The starting design is an antibody Fv directed against a winged helix-turn-helix domain-containing protein. All structures and binding effects here are predicted by computation, and none has been measured.

Target sequence: MESQKKEILKSLKDGNKLTQIDAFELFKCWRLAARIKNLRDDGHQIHTEIVTLPNKKRIAYYSLIKEAPHEMASIT

Starting design: VH: QVQLVQSGAEVKKPGASVKVSCKASGYTFTDYFMHWVRQAPGQGLEWMGETEFDDGSTTYNEKFKGKATMTRDTSTSTAYMELSSLRSEDTAVYYCTISYRDDYPLVYWGQGTLVTVSS VL: DIVMTQTPLSLSVTPGQPASISCRSSQSSVLDILSQLFEWYLQKPGQSPKLLIYKVSNRASGVPDRFSGSGSGTDFTLKISRVEAEDVGVYYCFQSSEESLTFGQGTKLEIK

The predicted pose of the binder on its target:
């Protein structure tokens, strides 16, 4: 079985946006934010979108910034 | 049975560094995290960080980022924690402990390593 | 980061009497299921900490049934129905946040 970090990365590369509940249901990962930090430390460009729910709780959505290195994307 | 055996007590001067080891045995590991916990004399427990043993990924408590460096050697089933630029307030007992994945409790603990920093 | 606040910080109990320790986190988990990563540990004098309760209310192997845990959201409680001499030590609550893990400051239990 691959590590939680690797499973999460594969899902992000497939174009999914992930929340903490998604990570729990798909990968039995309780601390998605920690794994996202691990992936960022590895050099992956991951965007966090914070959404405030009607009950005032805040949820993070994580997505991989698609392959457009910011320097190269700026040129073209 | 799982056992965590830590290296022996250390006495260091301010400014030095120290590397504490934690050897795991009695278990075939996949998907586990090695954690480090600090306890200053007469004080409570403080989580310092964790290392995912299979891939070496580390998550630090922000308080200890830059102070602690956590690594592991899978060939010897040993985790390491190095503390740099030691100060007297780094005097503490340092524990290693493991969890299965990020949802299993800290069942197995090392015996603790006393690090004393004094002039 | 989450701050875990335990009350009381010290407790002196006559053997056979009940004891109750509270733990309050500074913020709730985003989703209720995540608050279930909540544990109690006991550190007896001169020993490493040992797991007592996990996932709020489950007793670890070998823990007597006089220990019980409860709680939800930000408020959690450990109860000992009848304190015995072997229960002396420091009790710590422990909870995951999304990025870090945090212990409470500890509650010292002594026998009167």
């Amino acid at each position: 079985m691959e590590s939680q970090k690797k499973e999460i990365l594969k899902s992000l590369k497939d174009g999914n946006k992930l929340t903490q509940i998604d990570a729990f249901e798909l990968f039995k990962c309780w601390r998605l934010a920690a794994r996202i930090k691990n992936l960022r430390d590895d050099g992956h460009q991951i965007h966090t979108e914070i959404v405030t729910l009607p009950n005032k709780k805040r949820i993070a959505y994580y997505s991989l910034i698609k392959e457009a290195p910011h320097e190269m994307a700026s040129i073209t | 049975q799982v056992q965590l055996v830590q290296s022996g007590a250390e006495v260091k001067k301010p400014g030095a560094s120290v590397k504490v080891s934690c050897k795991a045995s009695g278990y075939t590991f996949t998907d586990y995290f090695m954690h480090w916990v600090r306890q200053a004399p007469g004080q409570g427990l403080e989580w310092m960080g964790e290392t995912e043993f299979d891939d070496g990924s580390t998550t630090y408590n922000e308080k200890f980022k830059g102070k602690a460096t956590m690594t592991r050697d899978t060939s010897t089933s040993t985790a390491y924690m190095e503390l740099s630029s030691l100060r007297s307030e780094d005097t503490a007992v340092y524990y290693c402990t493991i969890s299965y994945r990020d949802d299993y409790p800290l069942v197995y603990w090392g015996q603790g390593t006393l690090v004393t920093v004094s002039s | 980061d989450i701050v875990m606040t335990q009350t009381p910080l010290s407790l002196s109990v006559t053997p056979g009497q009940p004891a109750s320790i509270s733990c309050r986190s500074s913020q709730s988990s985003v989703l209720d299921i995540l608050s279930q990563l909540f544990e109690w540990y006991l550190q007896k004098p001169g020993q490493s900490p040992k797991l007592l309760i996990y996932k709020v209310s489950n007793r670890a192997s070998g823990v007597p049934d006089r220990f019980s845990g409860s709680g939800s959201g930000t408020d959690f409680t450990l109860k000992i129905s009848r304190v015995e001499a072997e229960d002396v030590g420091v009790y710590y609550c422990f909870q995951s946040s999304e990025e870090s893990l945090t212990f409470g400051q500890g509650t010292k239990l002594e026998i009167k």

The prefixes H: and L: mark the binder's heavy and light chains, and unprefixed residues belong to the target. Numbering is sequential along each chain.

The heavy chain meets a basic surface. H:Glu50 forms salt bridges with Arg31 and Arg35, H:Asp55 pairs with Lys5, and H:Phe33 lies against Arg35. The light chain supplies much of the nonpolar contact: its CDR-L1 loop covers Ile21, Phe24 and Trp30 and reaches the strand around Arg58, while L:Leu101 rests on Arg31. This design is the first running best, and each step mutates whichever design holds that place.

## Step 1: H:T59R + H:R101A + L:L34W

H:Thr59 hydrogen-bonds to Asn38, H:Arg101 bonds to the Phe27 backbone, and L:Leu34 lies against Gln20 and Trp30. With all three replaced, predicted affinity decreases sharply. No reliable pose emerges, so the cause is uncertain. Alanine cannot make the arginine's side-chain bond, and the new positive charge at H:59 may be unwelcome near Lys37.

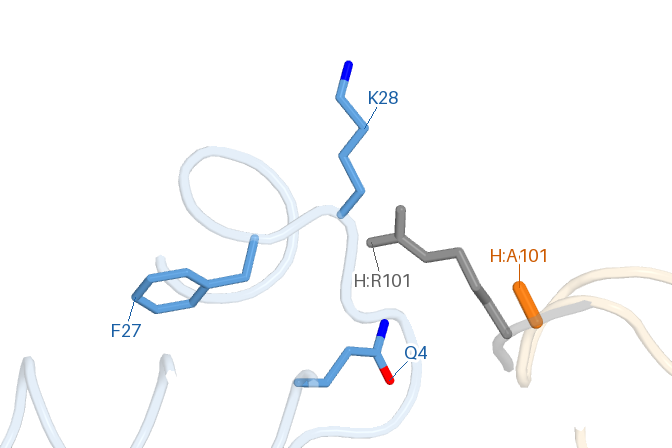
H:R101A, laid onto the earlier pose near Gln4, Phe27 and Lys28, with the old side chain gray, the new one orange and target residues blue. Here and below, any dashes link polar atoms that lie close in one sampled model; a bond that most other predictions lack is treated as absent in the text.

## Step 2: L:E98Q + L:E99D

In CDR-L3, L:Glu98 bonds backbone to backbone with Ala34, while L:Glu99 only grazes Arg31, Ala33 and Ala34. Predicted affinity is essentially unchanged, and the starting design stays. L:Gln98 keeps the backbone bond, which needs no particular side chain. It also touches Ala33, and L:Asp99 meets Ala34, but L:Leu31 leaves Ile21, perhaps offsetting these gains.

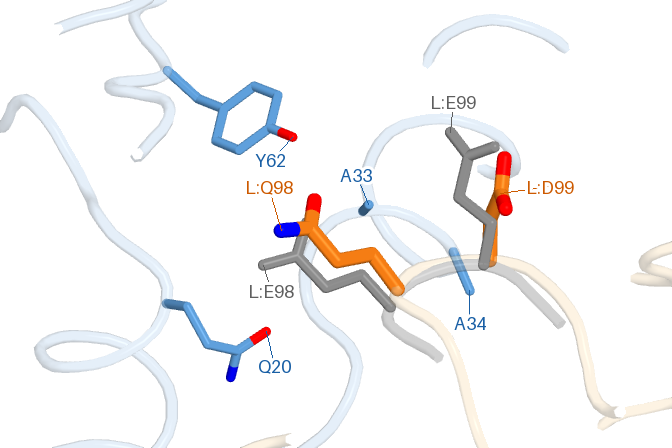
L:E98Q + L:E99D beside Gln20, Ala33, Ala34 and Tyr62.

## Step 3: H:T59L + L:L37A

Leucine replaces the threonine that bonds to Asn38, and L:Leu37, which rests on Trp30, shrinks to alanine. Predicted affinity increases, making this the running best. H:Leu59 packs against Ala34 and Lys37, and L:Ala37 still reaches Trp30, although H:Asp102 loses its Arg35 salt bridge and its bonds to the Trp30 and Arg31 backbone. Leucine plausibly suits the nonpolar patch formed by an alanine methyl and a lysine's hydrocarbon stem, but either mutation could contribute.

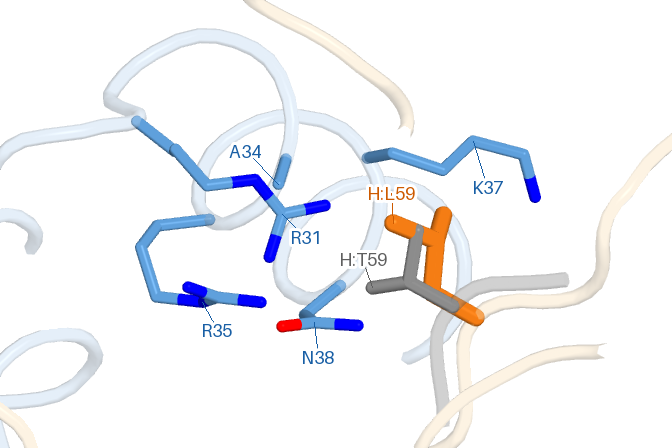
H:T59L among Ala34, Lys37 and Asn38.

## Step 4: H:F33E + L:L101N

H:Phe33 lies on Arg35 and L:Leu101 on Arg31, and both become polar. The result is a large decrease in predicted affinity, with no dependable placement of the binder. An acid beside arginine looks attractive, but arginine also offers a flat guanidinium face and an aliphatic stem. Losing nonpolar cover for these surfaces may cost more than the charge repays.

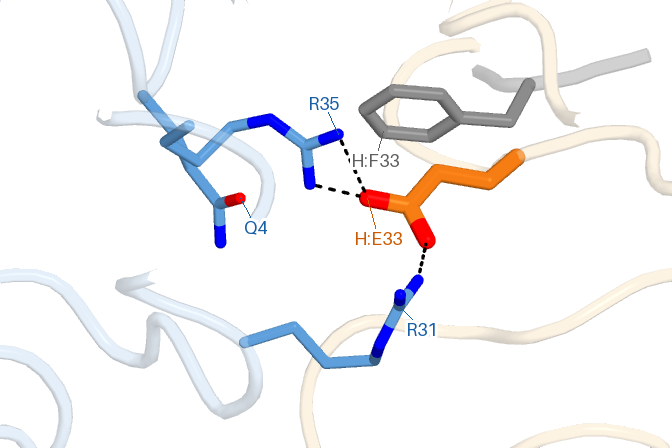
H:F33E near Gln4, Arg31 and Arg35.

## Step 5: H:L59R + H:R101F + L:S96D

H:Leu59 covers Ala34 and Lys37, and L:Ser96 brushes Arg31. In the running best, H:Arg101 contacts Met1 and Gln4 and forms a salt bridge with Glu7. Predicted affinity decreases steeply, and the complex is too uncertain to show new contacts. Phenylalanine cannot pair with Glu7, and arginine at H:59 again risks repelling Lys37.

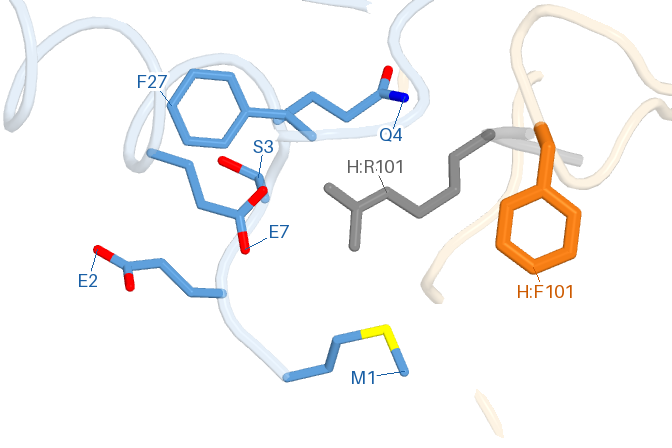
H:R101F, superimposed on the earlier pose near Met1, Gln4 and Glu7.

## Step 6: H:T30M + L:V30M + L:L101D

H:Thr30 scarcely reaches Met1, L:Val30 sits against Arg58 and Ile59, and L:Leu101 covers Arg31. This combination greatly decreases predicted affinity and yields no trustworthy pose. As in step 4, L:101 turns polar, which hints that Arg31 prefers a nonpolar neighbor there, though the methionines may share the blame.

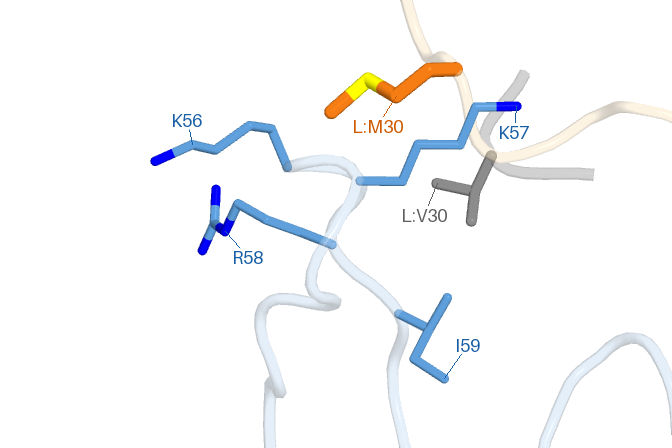
L:V30M, laid onto the earlier pose beside Lys57, Arg58 and Ile59.

## Step 7: H:R101L + L:L31V

H:Arg101 engages Met1, Gln4 and Glu7, while L:Leu31 touches Gln20 and Ile21. Predicted affinity decreases. H:Leu101 retains only a faint contact with Gln4, L:Val31 meets Ala60 instead of its former partners, and L:Ile33 comes off Trp30. Both the missing Glu7 salt bridge and the disturbed CDR-L1 packing are likely costs.

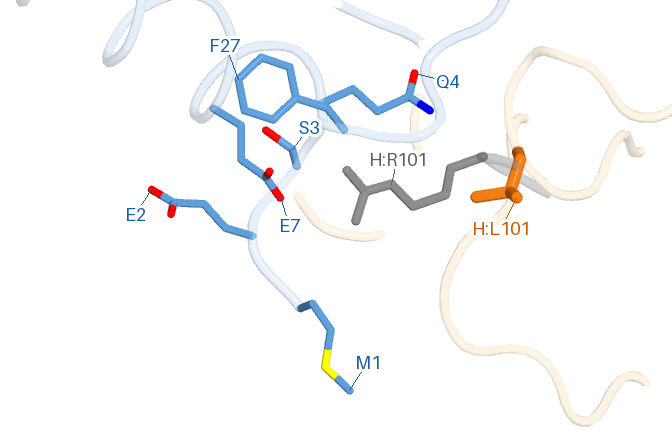
H:R101L with Met1, Gln4 and Glu7.

## Step 8: H:D55S + H:T58G + H:L59I

Within CDR-H2, H:Asp55 pairs with Lys5, H:Thr58 skims Asn38, and H:Leu59 rests on Ala34 and Lys37. Changing them together decreases predicted affinity. H:Ile59 keeps the leucine's partners, the H:Gly58 backbone bonds to Asn38, and H:Glu52 and H:Asp54 gain contact with Ser3. H:Ser55, however, hardly engages Lys5, so the lost charge pair may outweigh these additions. Glycine could also loosen the loop.

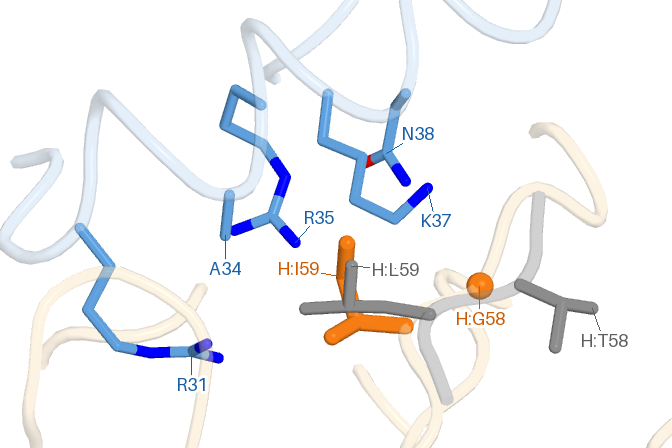
H:L59I + H:T58G next to Ala34, Lys37 and Asn38.

## Step 9: H:D55Q + L:K55E

These mutations neutralize the partner of Lys5 and reverse the charge of L:Lys55, which lightly touches Trp30. A decrease in predicted affinity follows. H:Gln55 lies along Lys5 and Lys6 without a salt bridge, L:Glu55 remains marginal, and H:Glu52 and H:Asp102 pick up contacts. Together with step 8, this suggests that negative charge matters at H:55.

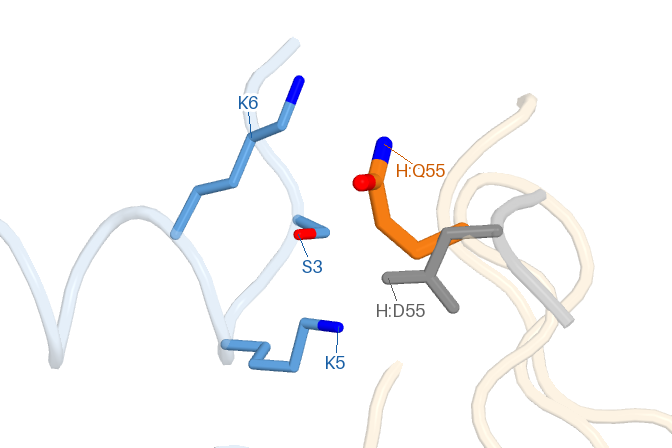
H:D55Q beside Ser3, Lys5 and Lys6.

## Step 10: H:F33Q + H:L59F + L:E99L

H:Phe33 covers Arg35, H:Leu59 meets Ala34 and Lys37, and the L:Glu99 backbone bonds to Arg31. Here predicted affinity decreases. H:Phe59 occupies the same patch, and L:Leu99 keeps the backbone bond while adding contact with Ala33 and Ala34. H:Gln33 only grazes Gln4 and Arg35, making the loss of its ring a plausible cause.

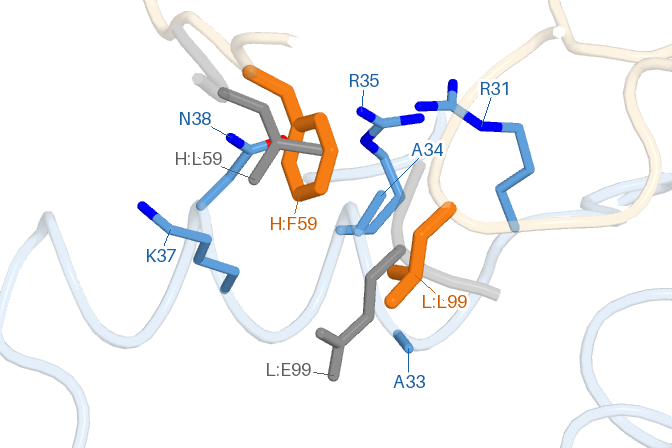
H:L59F + L:E99L around Arg31, Ala33, Ala34 and Lys37.

## Step 11: H:L59H + L:A37K

Histidine replaces the leucine on Ala34 and Lys37, and lysine replaces the alanine on Trp30. Predicted affinity decreases relative to the running best. H:His59 holds Lys37 but loses Ala34, L:Lys37 still meets Trp30, and H:Asp102 recovers hydrogen bonds. Poorer nonpolar packing, or extra positive charge facing a basic target, could explain the result.

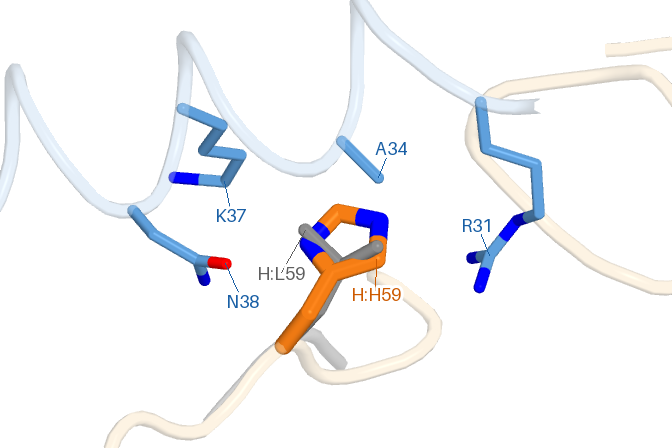
H:L59H near Ala34, Lys37 and Asn38.

## Step 12: H:L59S + L:L101F

The leucine on Ala34 and Lys37 becomes small and polar, while the leucine on Arg31 becomes aromatic. Predicted affinity decreases by a wide margin, and the binder cannot be placed reliably. Serine probably leaves the Ala34 patch uncovered, and phenylalanine may be too bulky beside Arg31.

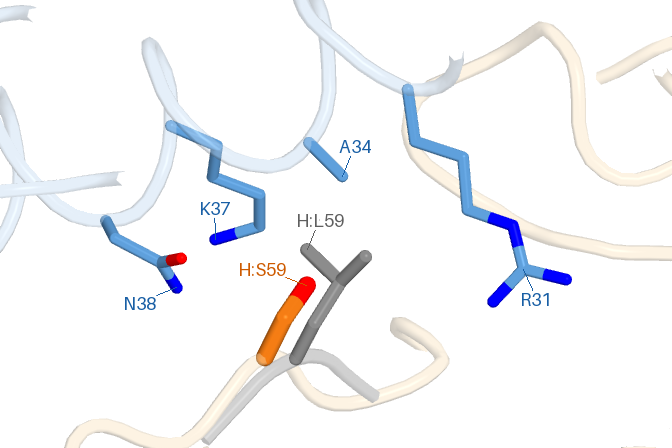
H:L59S with Arg31, Ala34, Lys37 and Asn38.

## Step 13: H:F33S + H:E52D

H:Phe33 rests against Arg35, whereas H:Glu52 makes only glancing contact with Ser3. Shortening both decreases predicted affinity. Neither new residue maintains a target contact, and L:Ile33 loses Trp30. Glutamate, glutamine and serine at H:33 have each appeared in lower-ranked variants, which points toward a preference for the aromatic ring.

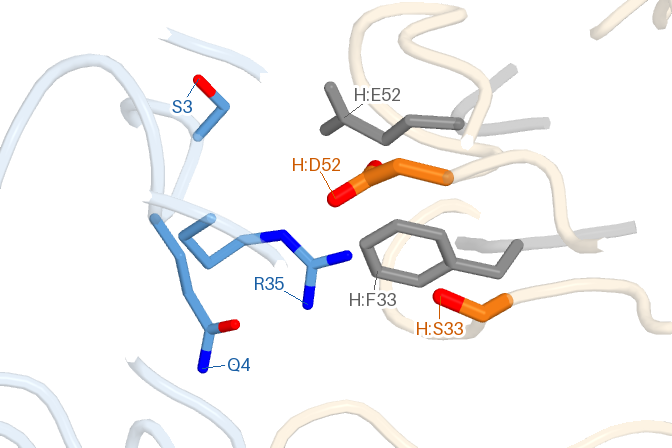
H:F33S + H:E52D near Ser3, Gln4 and Arg35.

## Step 14: L:I33W + L:S96G

L:Ile33 packs against Phe24 and Trp30, and L:Ser96 sits at the edge of Arg31. Predicted affinity increases, and both mutations join the running best. L:Trp33 keeps the isoleucine's partners and extends to Gln20 and Ile21. L:Gly96 stays peripheral, while H:Tyr104 gains contact with Arg31. The broad indole probably fills this largely hydrophobic surface better, although its effect is not separated from the glycine's.

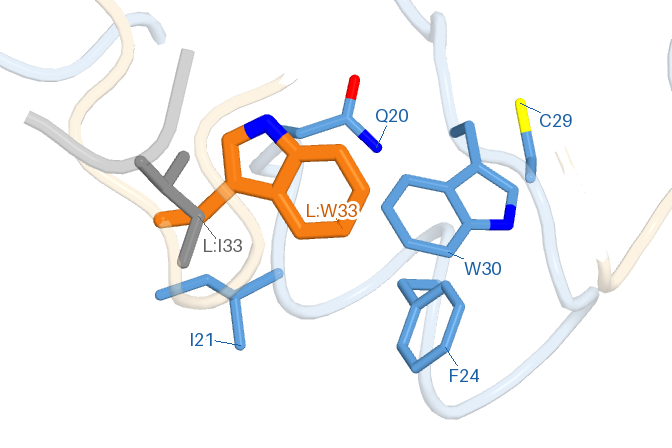
L:I33W against Gln20, Ile21, Phe24 and Trp30, with the old binder laid onto the new pose.

## Step 15: H:D31G + H:F33Y

At this point H:Asp31 touches Met1, and H:Phe33 lies against Gln4 and Arg35. Predicted affinity holds about level, so neither mutation is kept. H:Tyr33 preserves the ring's packing and hydrogen-bonds to both partners. Losses may balance that gain: H:Gly31 leaves the target, H:Arg101 loses Lys28, and H:Tyr104 loses Trp30 and Arg31.

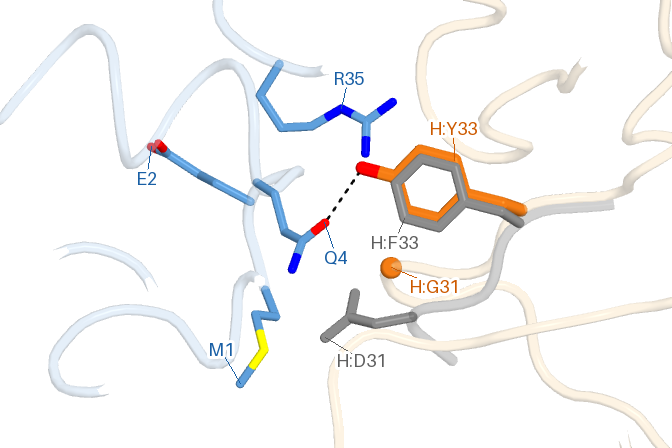
H:F33Y + H:D31G beside Met1, Gln4 and Arg35.

## Step 16: H:E52D + H:D54E + L:A37L

H:Glu52 and H:Asp54 just reach Ser3 and Met1, respectively. L:Ala37, now without a stable contact, reverts to leucine. The combination increases predicted affinity and becomes the running best. H:Glu54 settles against Met1 and Ser3, L:Leu37 covers Trp30 and Arg31, and the L:Gly96 backbone bonds to Arg31, though H:Ser57 loses its bond to Lys5. H:Asp52 remains marginal, so longer reach at the other two positions is a reasonable explanation.

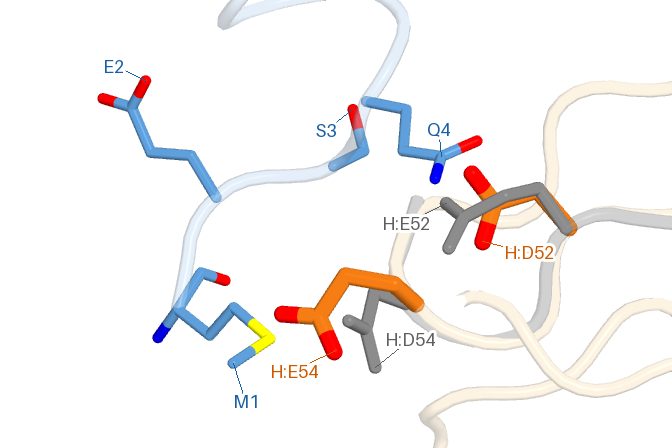
H:D54E + H:E52D alongside Met1, Glu2, Ser3 and Gln4.

## Step 17: L:L34Y + L:G96S

L:Leu34 has no persistent contact in the running best. L:Gly96, whose backbone bonds to Arg31, returns to serine. Predicted affinity increases, and both mutations are carried forward. L:Tyr34 packs against Arg31 and Ala33 and hydrogen-bonds to Gln20 and the Ala33 backbone. H:Ser57 regains its bond to Lys5, while CDR-L3 gives up backbone bonds to Arg31. Tyrosine's ring and hydroxyl appear well matched to a site with both polar and nonpolar groups, though the serine may also contribute.

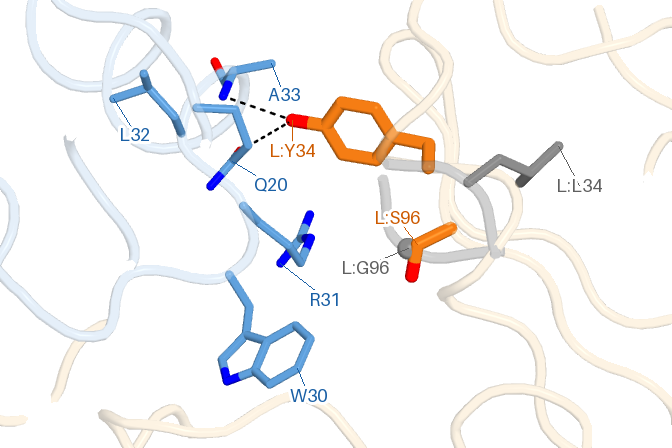
L:L34Y + L:G96S among Gln20, Trp30, Arg31 and Ala33.

## Step 18: L:L31V + L:D32Y + L:L101I

L:Leu31 now nestles against Ile50, Ile59 and Ala60. L:Asp32 touches Lys57 and bonds to the Arg58 backbone, and L:Leu101 remains on Arg31. Predicted affinity decreases sharply. L:Ile101 still meets Arg31, but L:Val31 merely brushes Gln20, L:Tyr32 finds no lasting partner, and L:Trp33 loses Gln20. CDR-H3 also sheds backbone bonds. The likeliest cause is that CDR-L1 releases the target's strands.

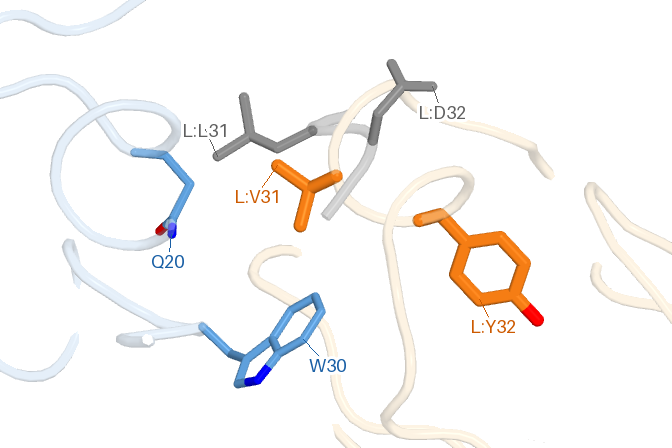
L:D32Y + L:L31V near Gln20 and Trp30, with the old binder superimposed on the new pose.

## What the target wants

The best design overall comes from step 17, with a large increase in predicted affinity over the start. After the reversions at L:37 and L:96, its net mutations are H:E52D + H:D54E + H:T59L + L:I33W + L:L34Y, and its interface is modelled with confidence.

Final design: VH: QVQLVQSGAEVKKPGASVKVSCKASGYTFTDYFMHWVRQAPGQGLEWMGETDFEDGSTLYNEKFKGKATMTRDTSTSTAYMELSSLRSEDTAVYYCTISYRDDYPLVYWGQGTLVTVSS VL: DIVMTQTPLSLSVTPGQPASISCRSSQSSVLDWYSQLFEWYLQKPGQSPKLLIYKVSNRASGVPDRFSGSGSGTDFTLKISRVEAEDVGVYYCFQSSEESLTFGQGTKLEIK

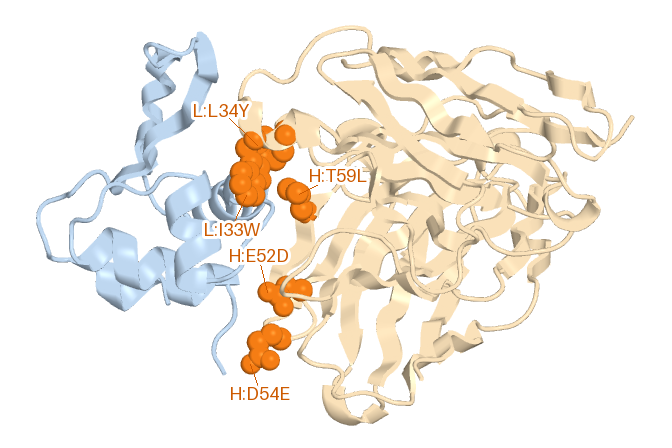
The whole final complex, with the target pale blue, the binder pale orange and side chains that differ from the start as orange spheres.

Because every step combines mutations, preferences at single positions are inferences. In CDR-L1, the predictions favor large aromatics: tryptophan at L:33 over Ile21, Phe24 and Trp30, and tyrosine at L:34 by Gln20 and Ala33. They also favor keeping L:Leu31 and L:Asp32 against the strands.

The target's charged residues appear to want both complementary charge and nonpolar cover. H:Glu50 pairs with Arg31 and Arg35, H:Asp55 with Lys5, and H:Arg101 with Glu7. Around these pairs, the favored designs place phenylalanine or tyrosine at H:33 against Arg35, leucine at L:101 against Arg31, and leucine at H:59 against Ala34 and Lys37.

The predictions argue against neutralizing H:55, replacing H:Arg101, removing the ring at H:33, putting polar or bulky aromatic side chains at H:59 or L:101, and disturbing the hold of CDR-L1 on the strands.